Student: The site on this target, a DUF721 domain-containing protein from Sunxiuqinia, is mostly helical and mixes greasy side chains with charged and polar ones. How can a nanobody cover the former while satisfying the latter?

The target sequence: MRRSNTQKLSDILKDYIEENRLGKKLTEVDLIASWEKVVGPMIAKYTESLRINNGTLFVKSSSPALRSELVMMKEQLKARLNEQAGEDIIKEIIFR

The starting nanobody: QVQLQESGGGLVQPGGSLRLSCAASGSFSSIGFMGWYRQAPGKQREQVATIMRRGSTLYADSVKGRFTISRDNAKNTVYLQMNSLKPEDTAVYYCNAYFLDVSDRLYDSWGQGTQVTVSS

This is the structural model for those sequences.
């Protein structure tokens, strides 16, 4: 069976991005897009900020009722977001 | 497998009302978010309303005050009451829902759509 050589190049590019400021910036952009895909545009509209630091995703929501419901789904949201990323980069989600 | 079936679409005059229904069936442990999207010809699909398991609702600005989303968790059904309909509400309306399976994984599914046409 044949395997694509593009997998090898993508691994090298991924390592380079993570070592530089560019990788951190790209991850935040990808995270915002993944959040909207996972929760939908309307819930994303009520999300004031998304930040990731040392594997912790900080989600600030302008709606206390929405925040309460999202907390109930925390582990499922984490799993879905990591699935979108293709790896387990999110270790924890904090809703504030 | 999970299936969503929309109903209640049709032709209505401006100022009229329609009630859409969407029933979920299949294999799942529970349903989280449920909602409605719409797509007019030549336009991108837009989210119209969402309702969370405990009843919190969000609406697009274009439909606030005219549309009401509700759900019946016992029937796994979401409803969209559309009042004061305008020609710009003409679109295919799609039901969307987020499901939890027995492995606690989150999935979403879409219905096939139901046509709403607002015309005199």
């Amino acid at each position: 069976m044949r395997r694509s050589n593009t997998q090898k190049l993508s691994d090298i590019l991924k390592d380079y991005i993570e070592e530089n400021r560019l990788g951190k910036k790209l991850t935040e952009v990808d995270l915002i897009a993944s959040w909207e895909k996972v929760v939908g545009p309307m819930i994303a509209k009520y999300t004031e900020s998304l930040r990731i630091n040392n594997g912790t995703l900080f989600v600030k929501s302008s709606s206390p009722a929405l925040r309460s419901e999202l907390v109930m789904m925390k582990e499922q949201l984490k799993a879905r977001l990591n699935e979108q990323a293709g790896e387990d980069i999110i270790k924890e989600i904090i809703f504030r | 497998q999970v299936q969503l079936q929309e109903s209640g679409g049709g032709l209505v005059q401006p100022g009229g009302s329609l009630r859409l229904s969407c029933a979920a069936s299949g294999s799942f442990s529970s349903i989280g978010f449920m909602g409605w999207y719409r797509q007019a010809p030549g336009k991108q699909r837009e989210q119209v309303a969402t309702i969370m398991r405990r009843g919190s609702t969000l609406y697009a600005d274009s439909v606030k005050g005219r549309f009401t989303i509700s759900r019946d968790n016992a029937k796994n059904t979401v409803y969209l009451q559309m009042n004061s309909l305008k020609p710009e509400d003409t679109a295919v309306y799609y039901c969307n829902a987020y499901f939890l399976d027995v492995s606690d994984r989150l999935y979403d599914s879409w219905g096939q759509g139901t046509q709403v046409t607002v015309s005199s």

Tutor: We can compare variants with the template, the best design so far, which is replaced only by one predicted to bind more tightly. All structures and outcomes here are computed, not measured. Numbering runs sequentially along each chain, without an antibody scheme. Changes are always in the nanobody.

Student: What does S56Y do in CDR2?

Tutor: It is predicted to bind more tightly and becomes the template. Ser56 only grazes the target's Ala65 and Glu69. Tyrosine lies against both and Leu66, hydrogen-bonds to Ser63, and makes a backbone hydrogen bond with Glu69. A ring with a polar tip seems to suit this mixed patch.

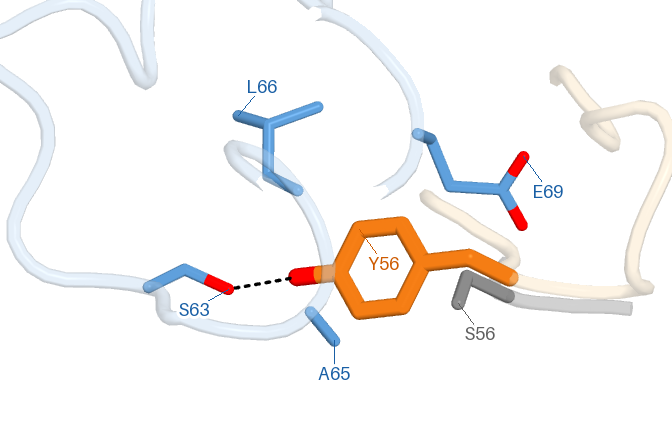
S56Y beside target Ser63, Ala65, Leu66 and Glu69, with the old side chain gray, the new one orange and target residues blue. Throughout, dashed lines are the polar contacts of just the one model drawn; a bond that most other predictions lack is treated as absent in the text.

Student: What about F33I, L58I and R105I together?

Tutor: Predicted binding is far weaker, with no reliable pose. In the template, CDR1's Phe33 covers the target's Val39, Ile43, Leu70 and Met73, CDR2's Leu58 meets Met42, Ile43 and Tyr46, and CDR3's Arg105 forms a salt bridge with Glu83. Isoleucine reshapes the first two and removes the charge, but we cannot apportion blame.

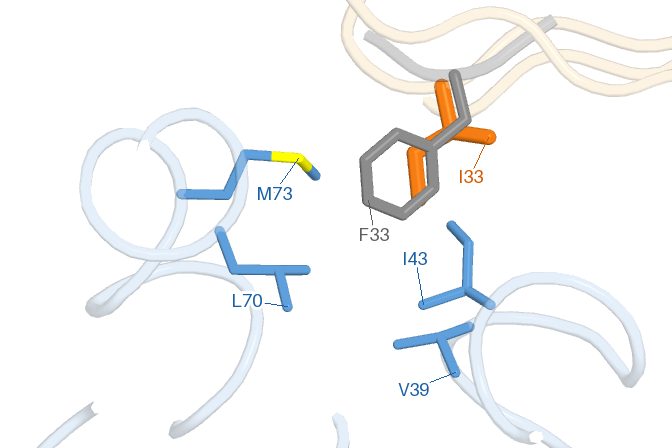
F33I with target Val39, Ile43, Leu70 and Met73.

Student: And R54T, Y56T and D108R?

Tutor: This variant is also expected to bind much more weakly, and its placement is uncertain. Threonines probably cannot match Arg54's reach across the target's Glu69 and Met72, or Tyr56's coverage. Position 108 also reverses charge near the target's Arg80. Any of these could contribute.

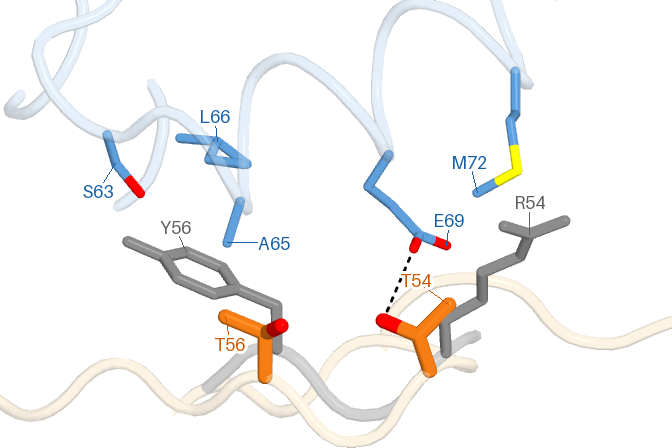
Y56T and R54T with target Ser63, Ala65, Leu66, Glu69 and Met72.

Student: How does L106V fare in CDR3?

Tutor: The prediction is much weaker binding, without a dependable pose. Leu106 rests on the target's Met73 and Arg80, and valine, one carbon shorter, may not reach them.

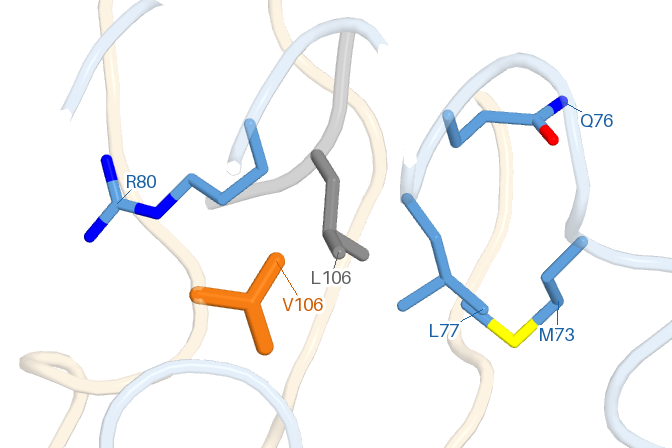
L106V, laid onto the template's pose, with target Met73, Gln76, Leu77 and Arg80.

Student: What happens with L58M?

Tutor: It is predicted to bind about as tightly, so the template stays. Methionine keeps leucine's contacts with the target's Met42, Ile43 and Tyr46, as one might expect of a flexible, similarly sized hydrophobic chain.

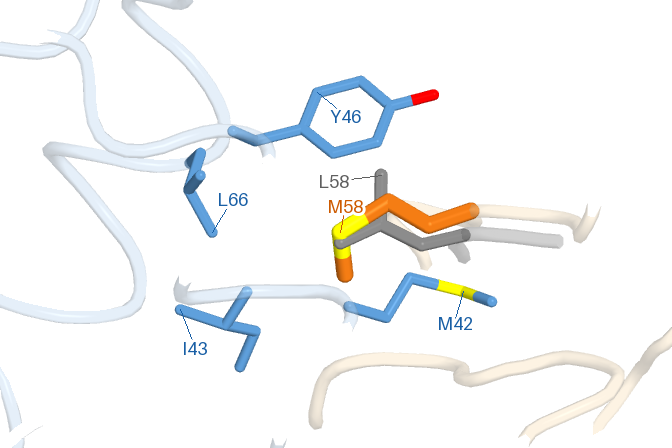
L58M with target Met42, Ile43, Tyr46 and Leu66.

Student: Suppose we combine R53S, Y56S and D104G.

Tutor: Modelled binding becomes far weaker. Ser53 gains hydrogen bonds to the target's Glu69, but Ser56 gives up the tyrosine's packing and bonds, and Gly104 loses aspartate's hydrogen bond to Gln76. Undoing S56Y probably contributes, though the changes are not separated here.

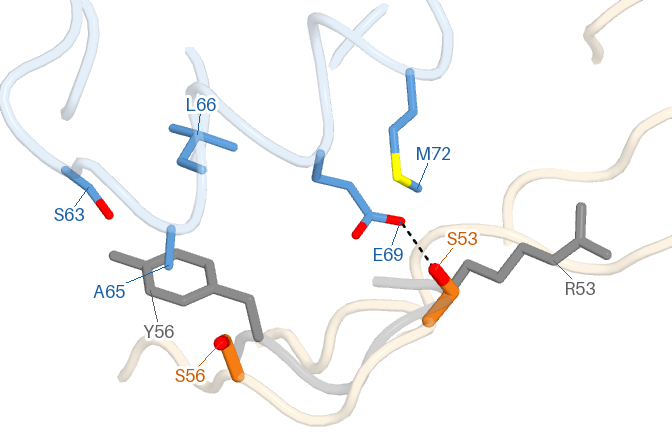
Y56S and R53S with target Ser63, Ala65, Leu66, Glu69 and Met72.

Student: What of Y98F in CDR3?

Tutor: It is predicted to bind more weakly. Tyr98 leans on the target's Val38 and hydrogen-bonds to its backbone. Phenylalanine lacks the hydroxyl and only brushes that residue, suggesting that the bond anchors the ring.

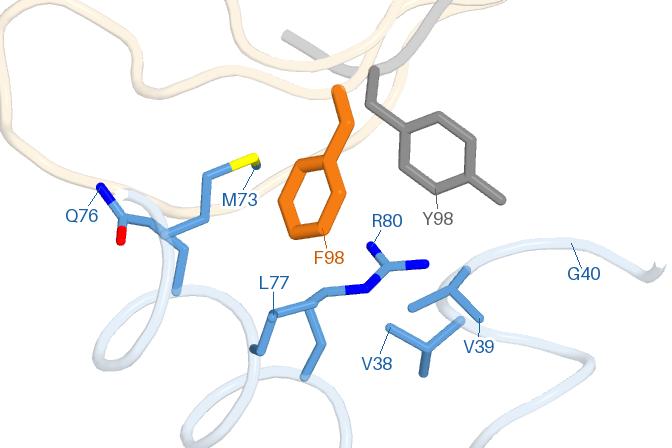
Y98F with target Val38, Val39, Gly40, Met73, Gln76, Leu77 and Arg80.

Student: And L58W?

Tutor: Much weaker binding is predicted, and no convincing complex emerges. Tryptophan's rigid double ring may be too bulky for leucine's place among the target's Met42, Ile43 and Tyr46.

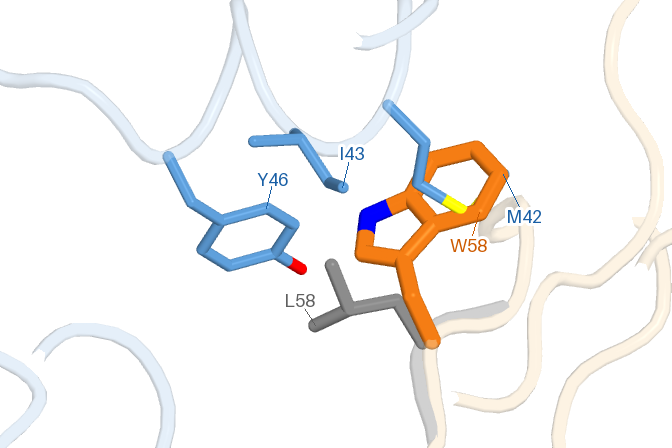
L58W, laid onto the template's pose, with target Met42, Ile43 and Tyr46.

Student: What does T50G do in CDR2?

Tutor: The variant is expected to bind far more weakly and has no trustworthy pose. Thr50 touches the target's Met42. Glycine removes that side chain and might also loosen the nanobody's own strand.

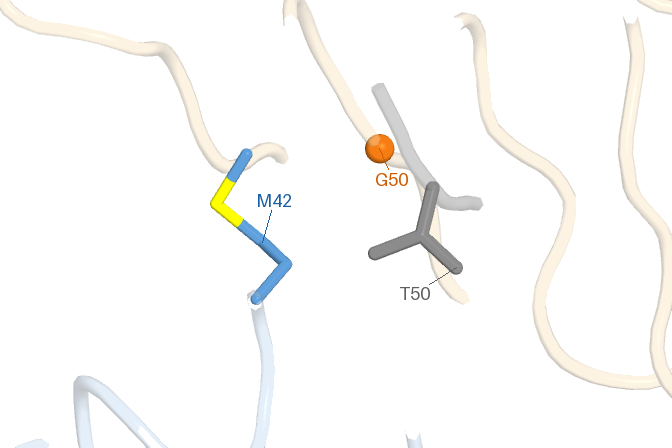
T50G with target Met42.

Student: How about F33M?

Tutor: Predicted binding weakens sharply, leaving the docking unclear. Methionine is hydrophobic too, so Phe33's broad, rigid ring may be what the target's Val39, Ile43, Leu70 and Met73 need.

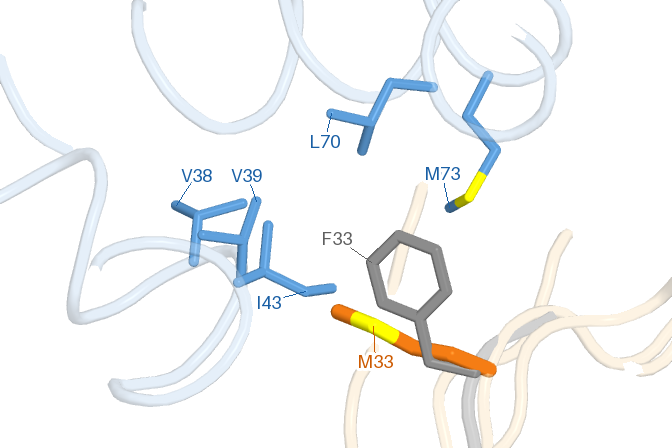
F33M with target Val38, Val39, Ile43, Leu70 and Met73.

Student: And L100I in CDR3?

Tutor: This one is predicted to bind more tightly and becomes the template, with Tyr56 retained. Both isomers sit against the target's Gln76, so the contacts do not explain the gain.

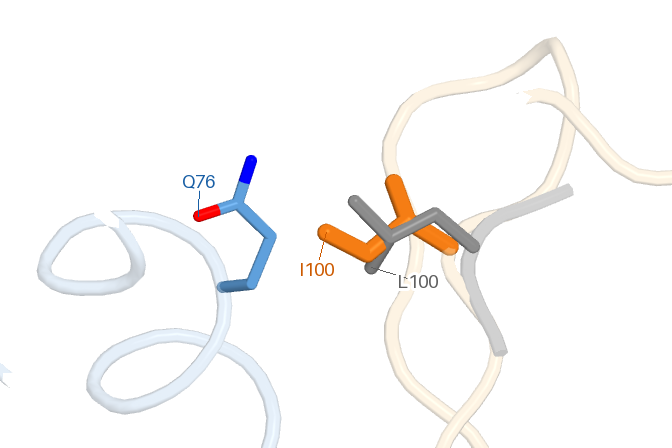
L100I with target Gln76.

Student: What comes of L58S?

Tutor: Far weaker binding is computed, with no settled pose. Small, polar serine presumably leaves the target's Met42, Ile43 and Tyr46 poorly covered. Considering methionine and tryptophan too, this position appears to need a medium-sized hydrophobic chain.

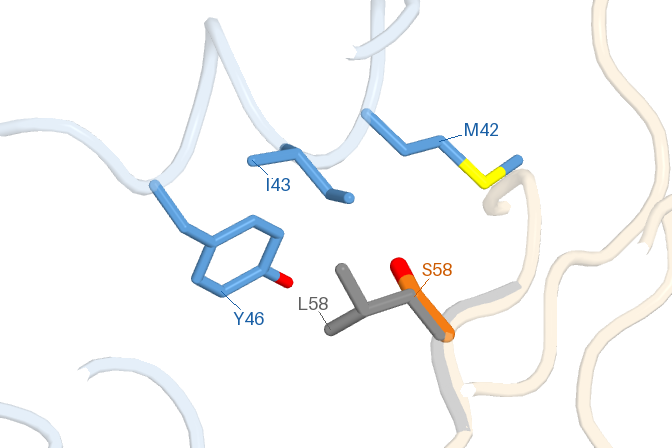
L58S, laid onto the template's pose, with target Met42, Ile43 and Tyr46.

Student: What about M52F in CDR2?

Tutor: Predicted binding is essentially unchanged, and the template keeps Met52. Phenylalanine meets the same target residues, Ile43, Leu66 and Glu69. Nearby, the nanobody's Phe33, Thr50 and Arg53 each lose a contact, while Leu106 gains a backbone hydrogen bond with the target's Arg80.

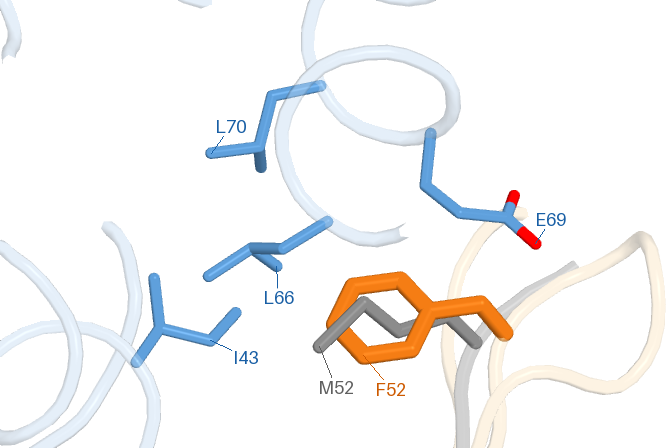
M52F with target Ile43, Leu66, Glu69 and Leu70.

Student: And M52Y?

Tutor: It is predicted to bind much more weakly, with no credible placement. Since phenylalanine is tolerated, the hydroxyl is the likely trouble: it may be crowded, or buried without a partner near the target's Ile43 and Leu66.

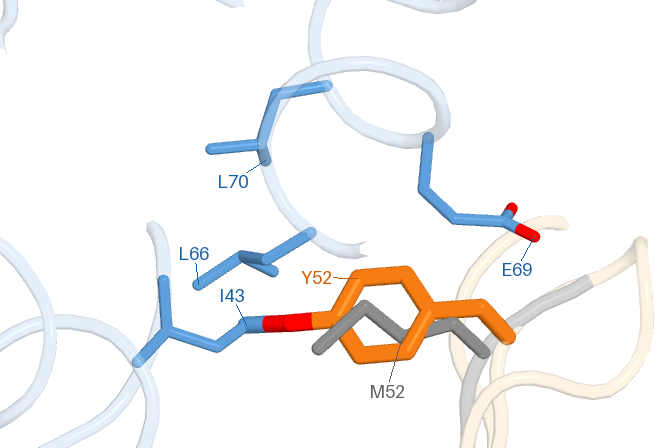
M52Y with target Ile43, Leu66, Glu69 and Leu70.

Student: What does D104N do in CDR3?

Tutor: Expected binding is about the same, so Asp104 stays. Both side chains touch and hydrogen-bond to the target's Gln76, which suggests that the negative charge is dispensable.

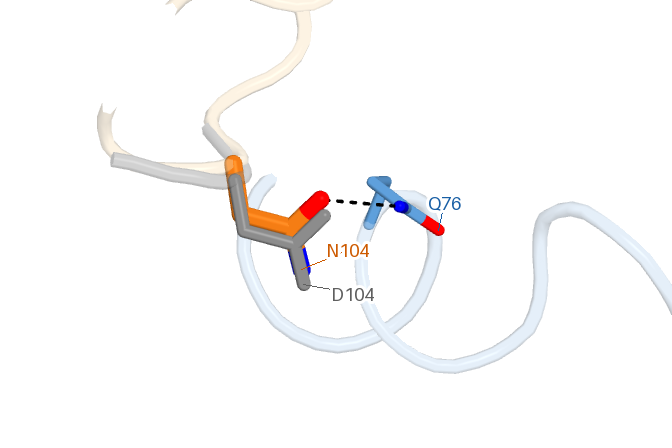
D104N with target Gln76.

Student: How do T50I, M52F and Y98H fare together?

Tutor: The variant is predicted to bind more tightly, and all three enter the template. Ile50 touches the target's Ile43 as well as threonine's partner, Met42. Phe52 keeps methionine's partners, and His98 preserves the hydrogen bond to Val38's backbone, though not the packing. Isoleucine's extra hydrophobic surface is a plausible cause, but only M52F appears alone, where it is neutral, so neither other change can claim the credit.

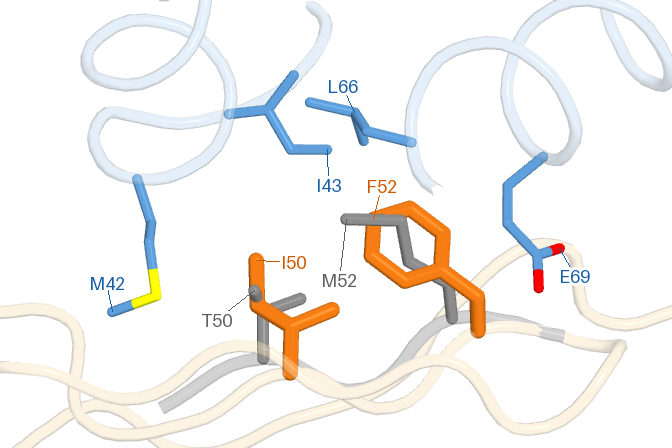
M52F and T50I with target Met42, Ile43, Leu66 and Glu69.

Student: From there, what about F52N?

Tutor: Much weaker binding is predicted. Asparagine still touches the target's Glu69 but loses Ile43 and Leu66, and the nanobody's Arg54 loses hydrogen bonds with Ser68 and Glu69. As with tyrosine, a polar group seems unwelcome here.

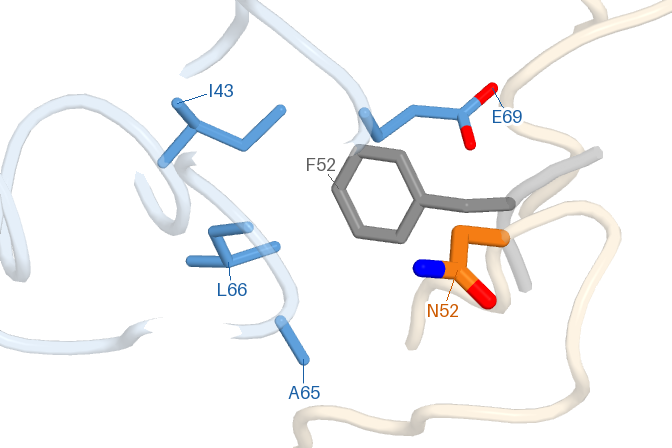
F52N with target Ile43, Ala65, Leu66 and Glu69.

Student: And I100Y, L106Y and D108G?

Tutor: Together they are expected to bind far more weakly. Tyr100 shifts from the target's Gln76 to Met72 and Met73, while Tyr106 trades Leu77 for Val38 and Arg80. Position 108 has no lasting contact either way. The nanobody's Arg54 gains a salt bridge with Glu69, but His98 and Asp104 lose their hydrogen bonds, so the two rings may be displacing CDR3.

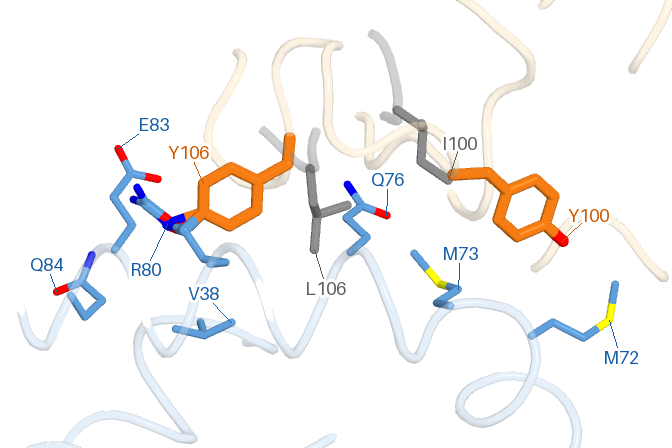
L106Y and I100Y with target Val38, Met72, Met73, Gln76, Arg80, Glu83 and Gln84.

Student: What happens with I50Y?

Tutor: It is predicted to bind much more weakly. Ile50 fits against the target's Met42 and Ile43, whereas tyrosine merely skims Val39 and Ile43. The ring is probably too large to settle there.

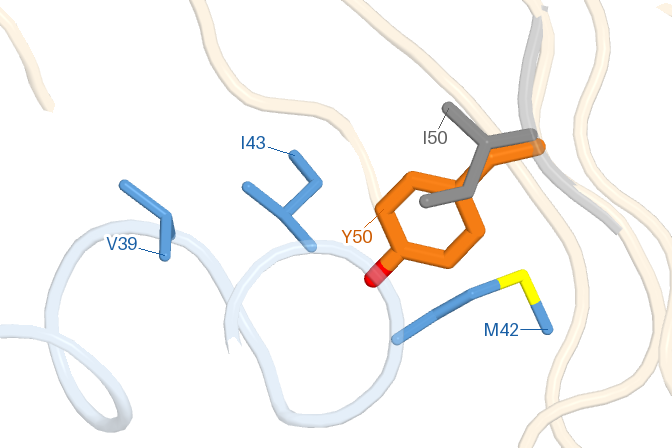
I50Y with target Val39, Met42 and Ile43.

Student: Which design is best overall?

Tutor: The template carrying S56Y, L100I, T50I, M52F and Y98H. It is predicted to bind far more tightly than the start, in a confidently modelled complex.

Its sequence: QVQLQESGGGLVQPGGSLRLSCAASGSFSSIGFMGWYRQAPGKQREQVAIIFRRGYTLYADSVKGRFTISRDNAKNTVYLQMNSLKPEDTAVYYCNAHFIDVSDRLYDSWGQGTQVTVSS

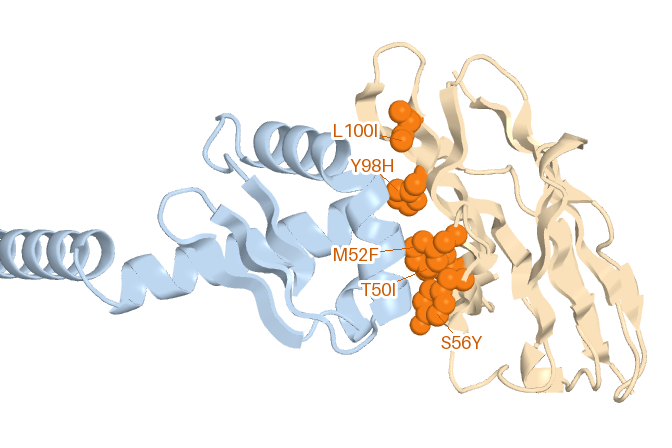
The final complex, with the target pale blue, the nanobody pale orange and side chains that differ from the start as orange spheres.

Student: So what does this target want from a binder?

Tutor: The predictions favor closely fitted hydrophobic side chains over the target's Val39, Met42, Ile43, Leu66 and Met73. On the nanobody, that means phenylalanine at 33, a compact branched residue such as isoleucine at 50, phenylalanine or methionine at 52, and leucine or methionine at 58. In CDR3, they favor isoleucine at 100 and leucine at 106, near the target's Gln76.

Around that core, they favor Tyr56 reaching the target's Ser63, a hydrogen-bond donor at 98 for Val38's backbone, and aspartate or asparagine at 104 for Gln76. The nanobody's Arg54 lies across Glu69 and Met72, and its Asp61 and Arg105 form salt bridges with Lys45 and Glu83, though none of these three is changed alone.

The predictions argue against polar groups at 52, bulky rings at 50 or 58, and shrinking the side chains at 33, 50, 58 or 106.